# Swapping side chains on a nanobody against a DUF4399 protein

The target is a DUF4399 domain-containing protein from Nitriliruptor sp.

Target sequence: MADMDHTDAEDYSIEDQPDDAAARFVSPSDGETVTSPFTVELAADGVELAPVGAPVAGEAHLHVMADIGCYETGELIPGPSDEDEAEGRFHLGDGSDSREIDLEPGTYELCVQLADGIHTAYGDTETITVTVE

Starting nanobody, numbered sequentially rather than by an antibody scheme: QVQLVESGGGSVQAGGSLRLSCAASGYIGSADFIAWFRQAPGKGDERVAVIETSTGKTNYADSVKGRFTISQDNAKNTVYLQMNSLKPEDTALYYCASETIYDYDLYIDNWGQGTQVTVSS

Predicted complex (target, then binder):
């Protein structure tokens, strides 16, 4: 292979994602008490949910952060690592919009956030409070 | 274990250019992506440029789009970052990493120690 086949048409950056992209909780409700494990049901507005992969404008997957807040637009969301969930990061990398979360009893702030296919955070976020019994 | 070694860093004046190299001890095509990251003092890591090894498709952080170009040379097993129109804000430790998608997760498999870029006004 003697040369690089580089085409100018395939540049992407996080600014190519829709300006109105947002993540939100469908359940639990803010202030709800749940038992672990519990299911979060989430929604993405302005984008299509898709698995982790090469970034595509208009495609994203969801993350939920417990007690660590969401990341700033343009930041890398850490992981995966064996410590993600212990550090409060929960990933929906298959492009799904719901998953079980297993947390020890306590009160948590949960923040939901979109990321592009390579974990670059963006879009409007939502934070709710839950109590786990 | 694949090793990644960066080179080409240094000091330049604003408006200058540098080319960074990321040489791998193993085949770069075994990773799904090679990315350049930078870490400026007091900031988290920023992925500035990414190339998908199988297709050559690239993506860039907004902060460097139009000024930086990532490319790969499979014969030399090397990825480059051409940095033009450098600004003092580009001052950072630059390092490359290999990334692989497995089981719907994106893993950083390997990364180098980095090469310092300093841009003076």
């Amino acid at each position: 292979m003697a040369d690089m086949d580089h085409t100018d048409a395939e540049d992407y950056s996080i600014e190519d994602q829709p300006d109105d992209a947002a993540a939100r909780f469908v359940s639990p409700s803010d202030g709800e008490t749940v038992t672990s494990p519990f299911t979060v049901e989430l929604a993405a507005d302005g984008v299509e949910l898709a698995p982790v992969g090469a970034p595509v404008a208009g495609e994203a997957h969801l993350h939920v952060m417990a007690d660590i807040g969401c990341y700033e637009t343009g930041e890398l969301i850490p992981g995966p690592s064996d410590e993600d969930e212990a550090e409060g990061r929960f990933h929906l990398g298959d492009g799904s919009d719901s998953r079980e979360i297993d947390l020890e009893p306590g009160t948590y702030e949960l923040c939901v956030q979109l990321a592009d296919g390579i974990h670059t955070a963006y879009g409007d976020t939502e934070t709710i409070t839950v109590t786990v019994e | 274990q694949v090793q990644l070694v960066e080179s080409g860093g240094g000091s330049v004046q604003a408006g200058g250019s540098l080319r960074l190299s990321c040489a791998a001890s193993g085949y770069i095509g075994s990773a799904d992506f090679i990315a350049w990251f930078r870490q400026a003092p007091g900031k988290g890591d920023e992925r500035v440029a990414v190339i998908e090894t199988s297709t050559g498709k690239t993506n860039y952080a907004d902060s460097v789009k139009g000024r930086f170009t990532i490319s790969q040379d499979n014969a030399k097993n090397t990825v480059y970052l051409q940095m033009n129109s450098l600004k003092p804000e580009d001052t950072a430790l630059y390092y490359c990493a290999s990334e692989t998608i497995y089981d719907y997760d994106l893993y950083i498999d390997n990364w180098g120690q980095g090469t310092q870029v300093t841009v003076s006004s």

All structures and binding changes here are computed predictions, not laboratory measurements.

## Glu52Tyr + Ile101Asn

Problem: How does Glu52Tyr + Ile101Asn stack up against the starting design on predicted binding?

Solution: Behind it. The swaps put a ring in the binder's CDR2 loop and a polar group in CDR3. Neither design is placed confidently on the target, so contacts cannot explain the drop. The start remains the best design so far.

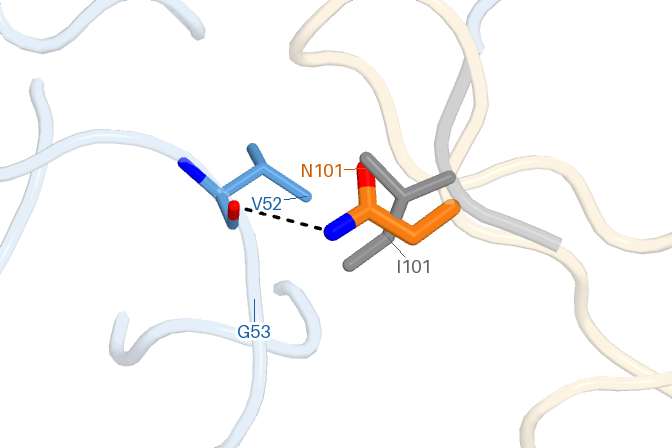
Ile101Asn near target Val52 and Gly53, with the old side chain gray, the new one orange and target residues blue. Only one of the repeated predictions is pictured each time, with dashes for its possible hydrogen bonds; the text goes by what most predictions agree on, which may be fewer bonds.

## Ile51Tyr + Asp105Glu

Problem: A colleague expects Ile51Tyr + Asp105Glu to bind more poorly than the start. Does the prediction agree?

Solution: No, predicted binding is stronger, and both swaps are kept. A credible pose now appears, with CDR3's Glu105 resting on target Pro80 and hydrogen bonding to His91 on a target strand. Glutamate's extra carbon may supply the reach. CDR2's Tyr51 makes no lasting contact, but the paired swaps must share the credit.

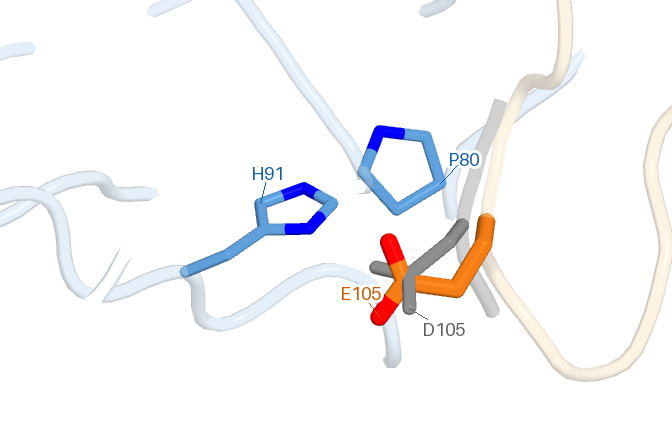
Asp105Glu with target Pro80 and His91.

## Phe33Leu + Tyr104Leu

Problem: Does Phe33Leu + Tyr104Leu leave predicted affinity intact?

Solution: No, it drops sharply. In the best design so far, CDR1's Phe33 lies against target Gly53, Ala54 and Ile118, and CDR3's Tyr104 covers target Pro51, Gly93 and Asp94. With leucines, the pose becomes uncertain. Flat rings may suit these glycine-bearing loops, where the backbone is easy to approach.

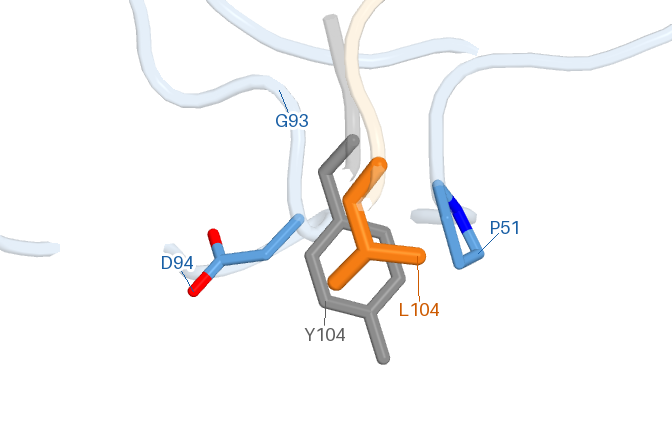
Tyr104Leu with target Pro51, Gly93 and Asp94.

## Asn59Arg

Problem: Does Asn59Arg push predicted affinity up or down?

Solution: Neither, it seems, and the swap is not kept. CDR2's Asn59 touches target Tyr12 and Pro55. Arginine keeps Tyr12, trades Pro55 for Ile118 and Thr120, and hydrogen bonds to the latter. Binder Val50 also reaches target Ile118, but binder Lys65 loses its salt bridge to target Asp16. Gains and losses may cancel.

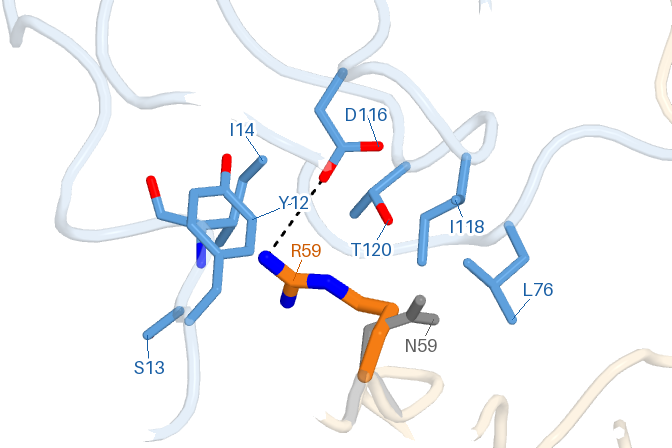
Asn59Arg, with the old binder laid onto the new pose, near target Tyr12, Ile118 and Thr120.

## Phe33Val + Tyr104Ala

Problem: How does Phe33Val + Tyr104Ala compare with the best design so far on predicted binding?

Solution: It falls far behind, and no reliable pose remains. These small side chains probably cannot cover the target loops as the rings do, though the pairing hides which loss matters more.

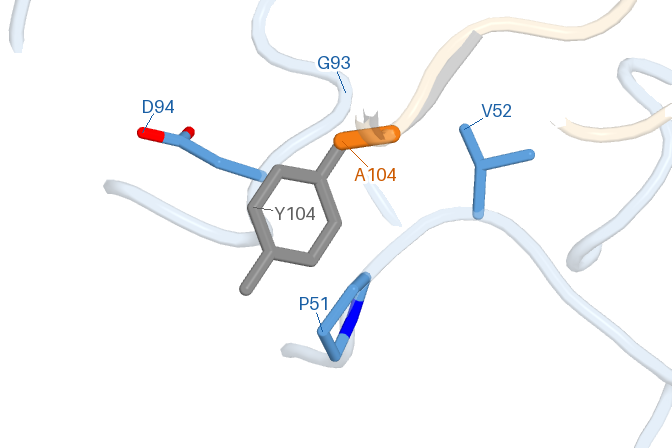
Tyr104Ala with target Pro51, Gly93 and Asp94.

## Thr100Asn

Problem: Is a colleague right to expect weaker binding from Thr100Asn?

Solution: No, predicted binding is comparable. Neither polar residue at this CDR3 position holds a contact with the target. Binder Phe33 slips off target Ile118 at no evident cost. Thr100 stays.

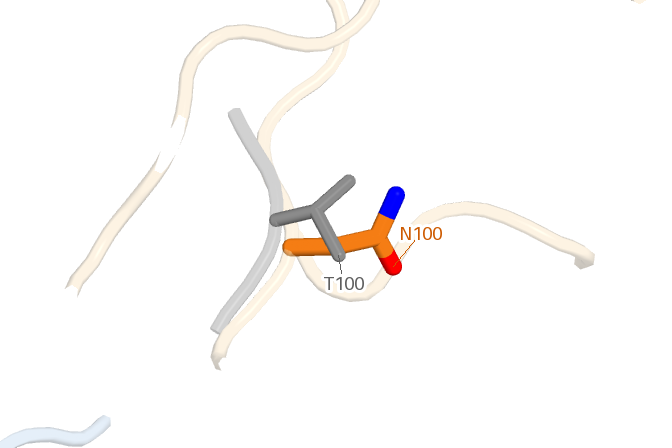
Thr100Asn, with no target residue close enough to draw.

## Lys57Ile + Leu106Tyr

Problem: Does predicted affinity survive Lys57Ile + Leu106Tyr intact?

Solution: No, it drops. CDR2's Lys57 touches target Ala9 and CDR3's Leu106 meets target Ile118, whereas the mutant cannot be placed with confidence. Losing a positive charge beside an acidic stretch of the target could hurt, as could crowding Ile118 with a ring.

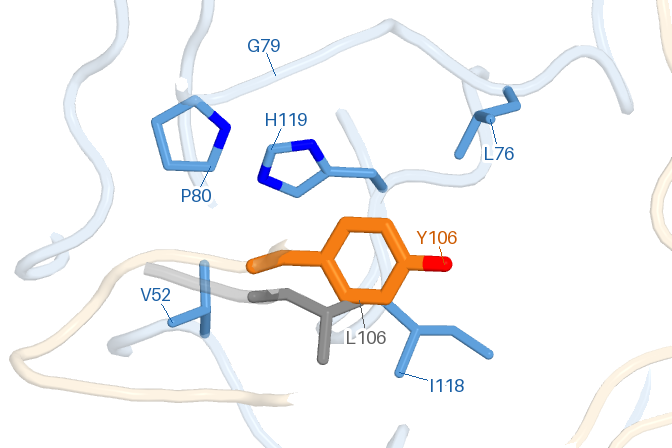
Leu106Tyr with target Leu76, Pro80 and Ile118.

## Glu52Met + Tyr107Leu

Problem: Which way does Glu52Met + Tyr107Leu move predicted affinity?

Solution: Down. Binder Glu52 only grazes target Ala54, while CDR3's Tyr107 leans on target Pro80. The mutant has no dependable pose. Aromatic rings pair well with proline, so losing Tyr107 is a plausible cause, but neither swap is tested alone.

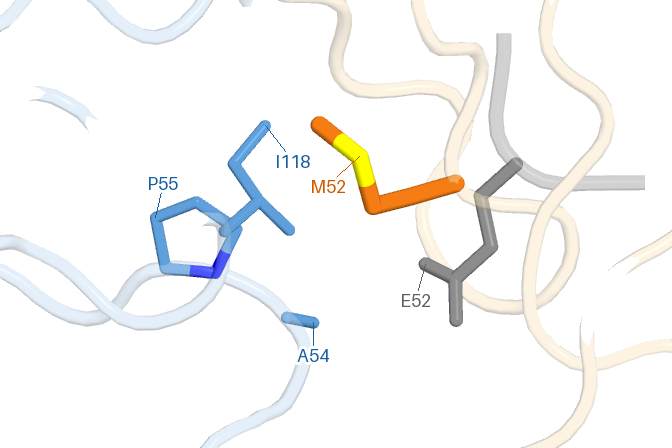
Glu52Met with target Ala54, Pro55 and Ile118.

## Tyr104Arg

Problem: How does Tyr104Arg stack up against the best design so far on predicted binding?

Solution: Behind it. Arginine might seem a good partner for target Asp94, yet this swap alone leaves the pose uncertain. The patch formed with target Pro51 and Gly93 appears to prefer a ring to a flexible, charged chain.

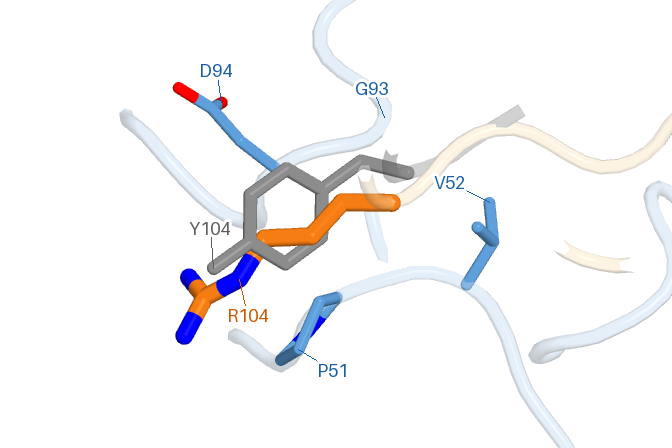
Tyr104Arg with target Pro51, Gly93 and Asp94.

## Tyr104Thr + Tyr107Gln

Problem: A colleague thinks Tyr104Thr + Tyr107Gln binds more poorly than the best design so far. Is that the prediction?

Solution: Yes, predicted binding weakens. CDR3 gives up the ring over target Pro51 and the ring against target Pro80, and the placement becomes unreliable. Smaller polar side chains probably make poor partners for these prolines.

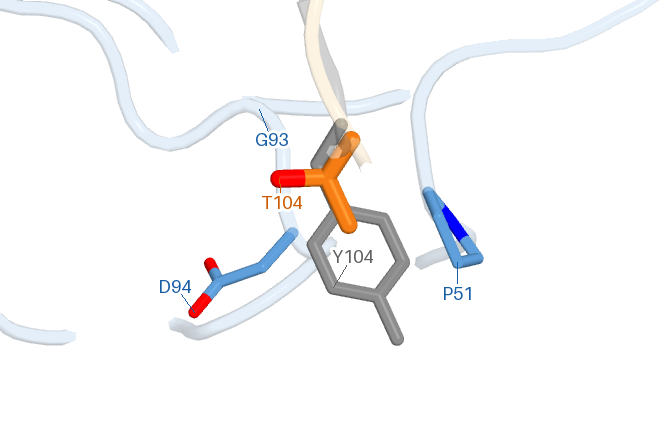
Tyr104Thr with target Pro51, Gly93 and Asp94.

## Phe33Gln + Tyr104Ile

Problem: Does Phe33Gln + Tyr104Ile preserve predicted affinity?

Solution: No, it falls steeply, again without a trustworthy pose. Glutamine brings a polar group to the nonpolar surface of target Ala54 and Ile118, and isoleucine offers no flat face to target Pro51. Either mismatch could contribute.

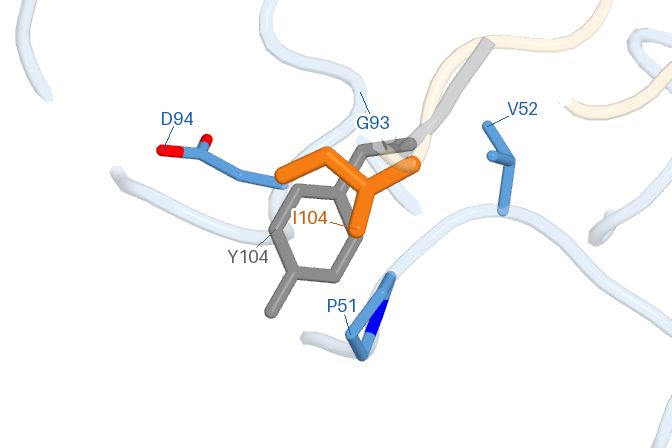
Tyr104Ile with target Pro51, Gly93 and Asp94.

## Lys57Arg

Problem: Does Lys57Arg send predicted affinity up or down?

Solution: Up, by a large margin, making this the best design so far. Lysine touches only target Ala9. Arginine adds Glu10 and Asp11 and hydrogen bonds to the backbone of target Pro55. Its broad, positive tip likely suits this acidic neighborhood.

The pose also shifts. Binder framework residue Arg47 now touches target Leu76 and hydrogen bonds to Thr120, and binder Val50 meets target Ile118. These gains seem to outweigh the polar links lost from binder Tyr60, Asp62 and Lys65 to target Tyr12, Ser13 and Asp16, respectively.

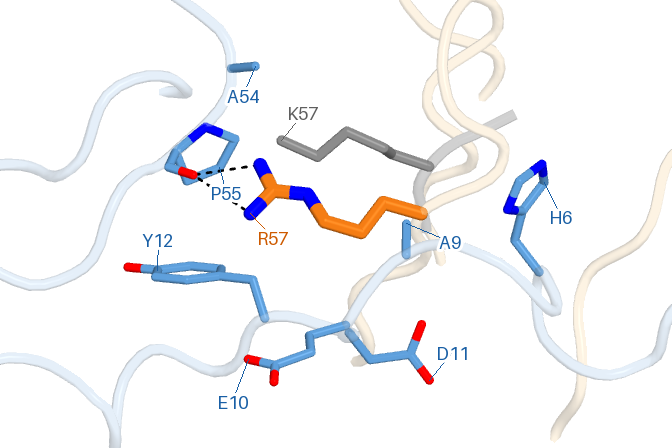
Lys57Arg with target Ala9, Glu10, Asp11 and Pro55.

## Arg57Leu

Problem: Where does Arg57Leu stand against the best design so far on predicted binding?

Solution: Far behind. Leucine touches only target Glu10, and its side chain cannot hydrogen bond to Pro55. Binder Asn59 gains target Ile118, but hydrogen bonds vanish between binder Arg47 and target Thr120 and between binder Thr58 and target Asp11. Arginine's reach and polar tip seem to support the wider interface.

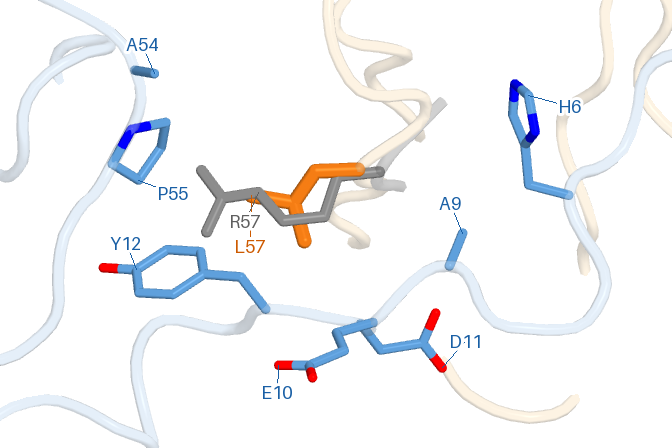
Arg57Leu with target Ala9, Glu10, Asp11 and Pro55.

## Tyr102Glu

Problem: Would you side with a colleague who expects Tyr102Glu to weaken binding?

Solution: The prediction does, showing a large drop. Neither residue at this CDR3 position steadily touches the target, so direct contacts offer no explanation. Binder Arg47 loses target Leu76 and Thr120, and binder Thr58 loses its bond to target Asp11, although binder Tyr60 and Lys65 regain their earlier links. Glutamate may disturb the loop or be repelled by this acidic target.

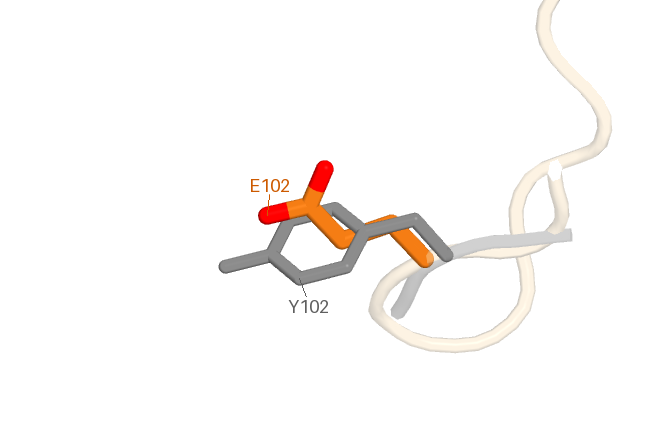
Tyr102Glu, with no target residue near enough to show.

## Glu52Thr + Gly56Phe

Problem: Does Glu52Thr + Gly56Phe leave predicted affinity intact?

Solution: No, it drops a long way. In CDR2, position 52 still only brushes the target, and Phe56 skims target Thr7 and Asp8 where glycine had no steady contact. The pose shifts, adding some packing but costing binder Arg57 its contact with target Glu10 and its bond to Pro55. Binder Arg47 also loses its bond to target Thr120. Replacing flexible glycine may reshape CDR2, though the threonine could contribute.

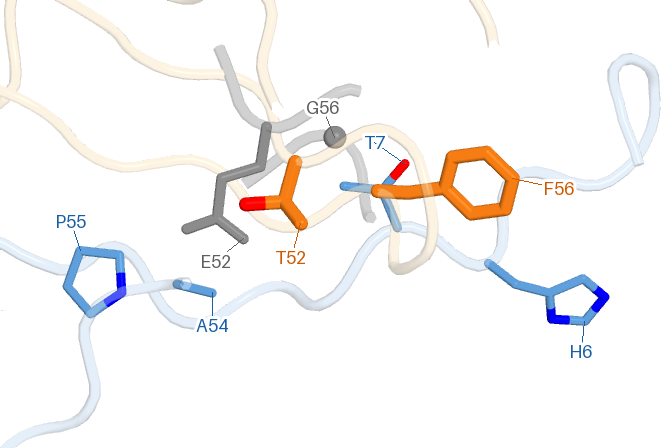
Glu52Thr + Gly56Phe with target His6, Thr7, Ala54 and Pro55.

## Asn59Val + Tyr104Phe

Problem: In which direction does Asn59Val + Tyr104Phe push predicted affinity?

Solution: Up, and both swaps are carried forward. Binder Asn59 touches just target Tyr12 in this pose, while valine adds Pro55 and Ile118, a nonpolar cluster that plausibly suits it. Binder Phe104 keeps tyrosine's contacts without the hydroxyl.

Binder Tyr60 gains packing on target Asp11 and a backbone bond to Tyr12. Binder Arg57 leaves target Glu10, and binder Thr58 loses a backbone bond to target Asp11. Neither swap can claim the gain alone.

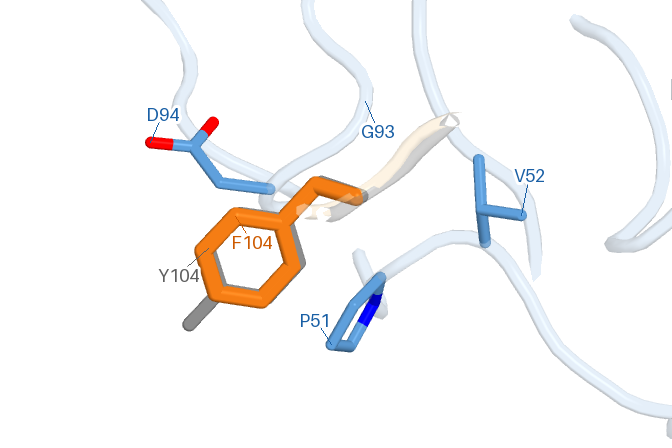
Tyr104Phe with target Pro51, Gly93 and Asp94.

## Glu99Met + Phe104Tyr

Problem: How does Glu99Met + Phe104Tyr stack up against the best design so far on predicted binding?

Solution: Behind it. CDR3 position 99 makes no steady contact either way, and both rings at 104 touch the same target residues. Binder Arg57 regains target Glu10, but binder Val59 loses target Pro55 and binder Tyr60 loses target Asp11 and Tyr12. The effect seems indirect and could come from either swap.

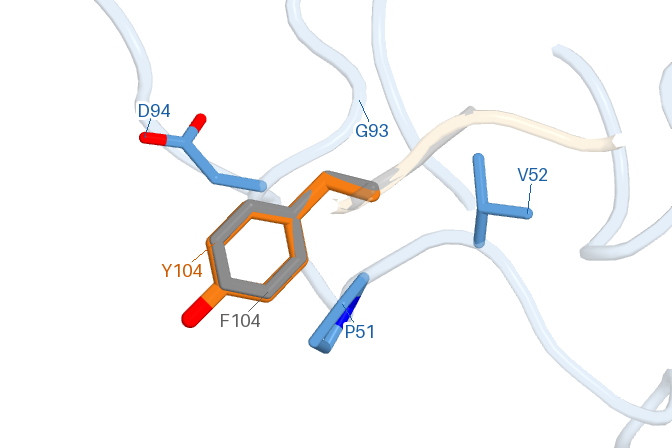
Phe104Tyr with target Pro51, Gly93 and Asp94.

## Phe104His

Problem: Is it true, as a colleague expects, that Phe104His binds more poorly than the best design so far?

Solution: Yes, according to the prediction. Histidine keeps target Gly93 and Asp94 but loses Pro51. Binder Val59 also leaves target Ile118, and binder Arg47 loses its bond to target Thr120. A smaller, more polar ring apparently covers this patch less well.

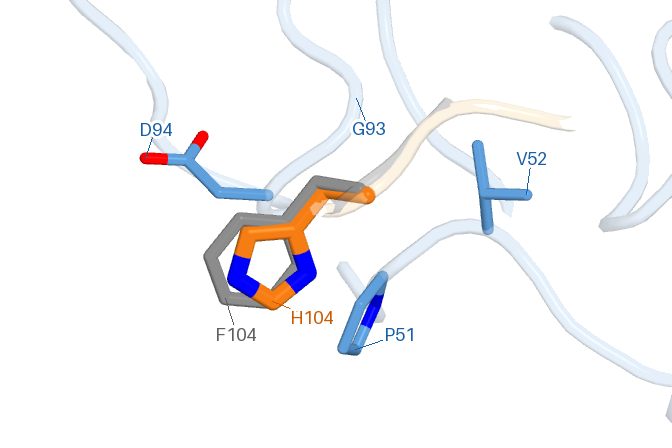
Phe104His with target Pro51, Gly93 and Asp94.

## What the predictions favor

The best design overall carries Ile51Tyr + Lys57Arg + Asn59Val + Tyr104Phe + Asp105Glu. It has a confident modelled interface and far stronger predicted binding than the start.

Final sequence: QVQLVESGGGSVQAGGSLRLSCAASGYIGSADFIAWFRQAPGKGDERVAVYETSTGRTVYADSVKGRFTISQDNAKNTVYLQMNSLKPEDTALYYCASETIYDFELYIDNWGQGTQVTVSS

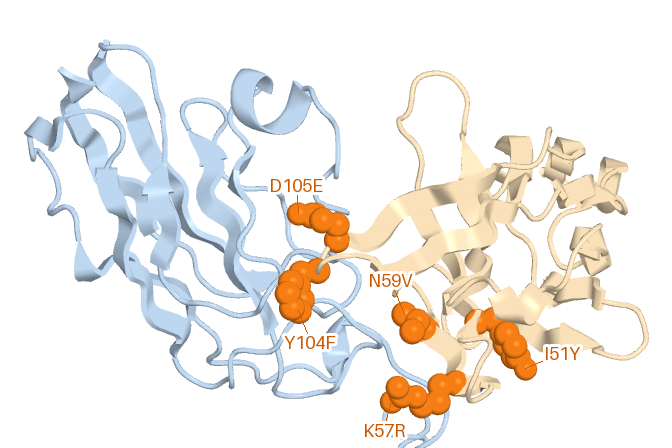
The final complex, with the target pale blue, the binder pale orange and side chains that differ from the start as orange spheres.

The predictions favor nonpolar cover for target Ile118, supplied by binder Phe33, Val50, Val59 and Leu106. Binder Arg47 lies alongside, hydrogen bonding to that residue's backbone and to target Thr120.

In CDR3, they favor phenylalanine or tyrosine at 104 over target Pro51, Gly93 and Asp94. Binder Ile101 rests on target Val52 and Gly53, Tyr107 on target Pro80, and Glu105 reaches target His91, though these three are only ever changed alongside another position.

Along the target's acidic stretch, binder Thr58 and Tyr60 pair backbone to backbone with target Glu10 and Tyr12. Arginine at binder position 57 clearly outperforms lysine and leucine, even though it is not among the final model's steady contacts.

The predictions argue against non-aromatic residues or histidine at binder position 104, removing the rings at 33 and 104 together, and combining Thr52 with Phe56. They also disfavor glutamate at 102, a reminder that a binder position can matter without steadily touching the target.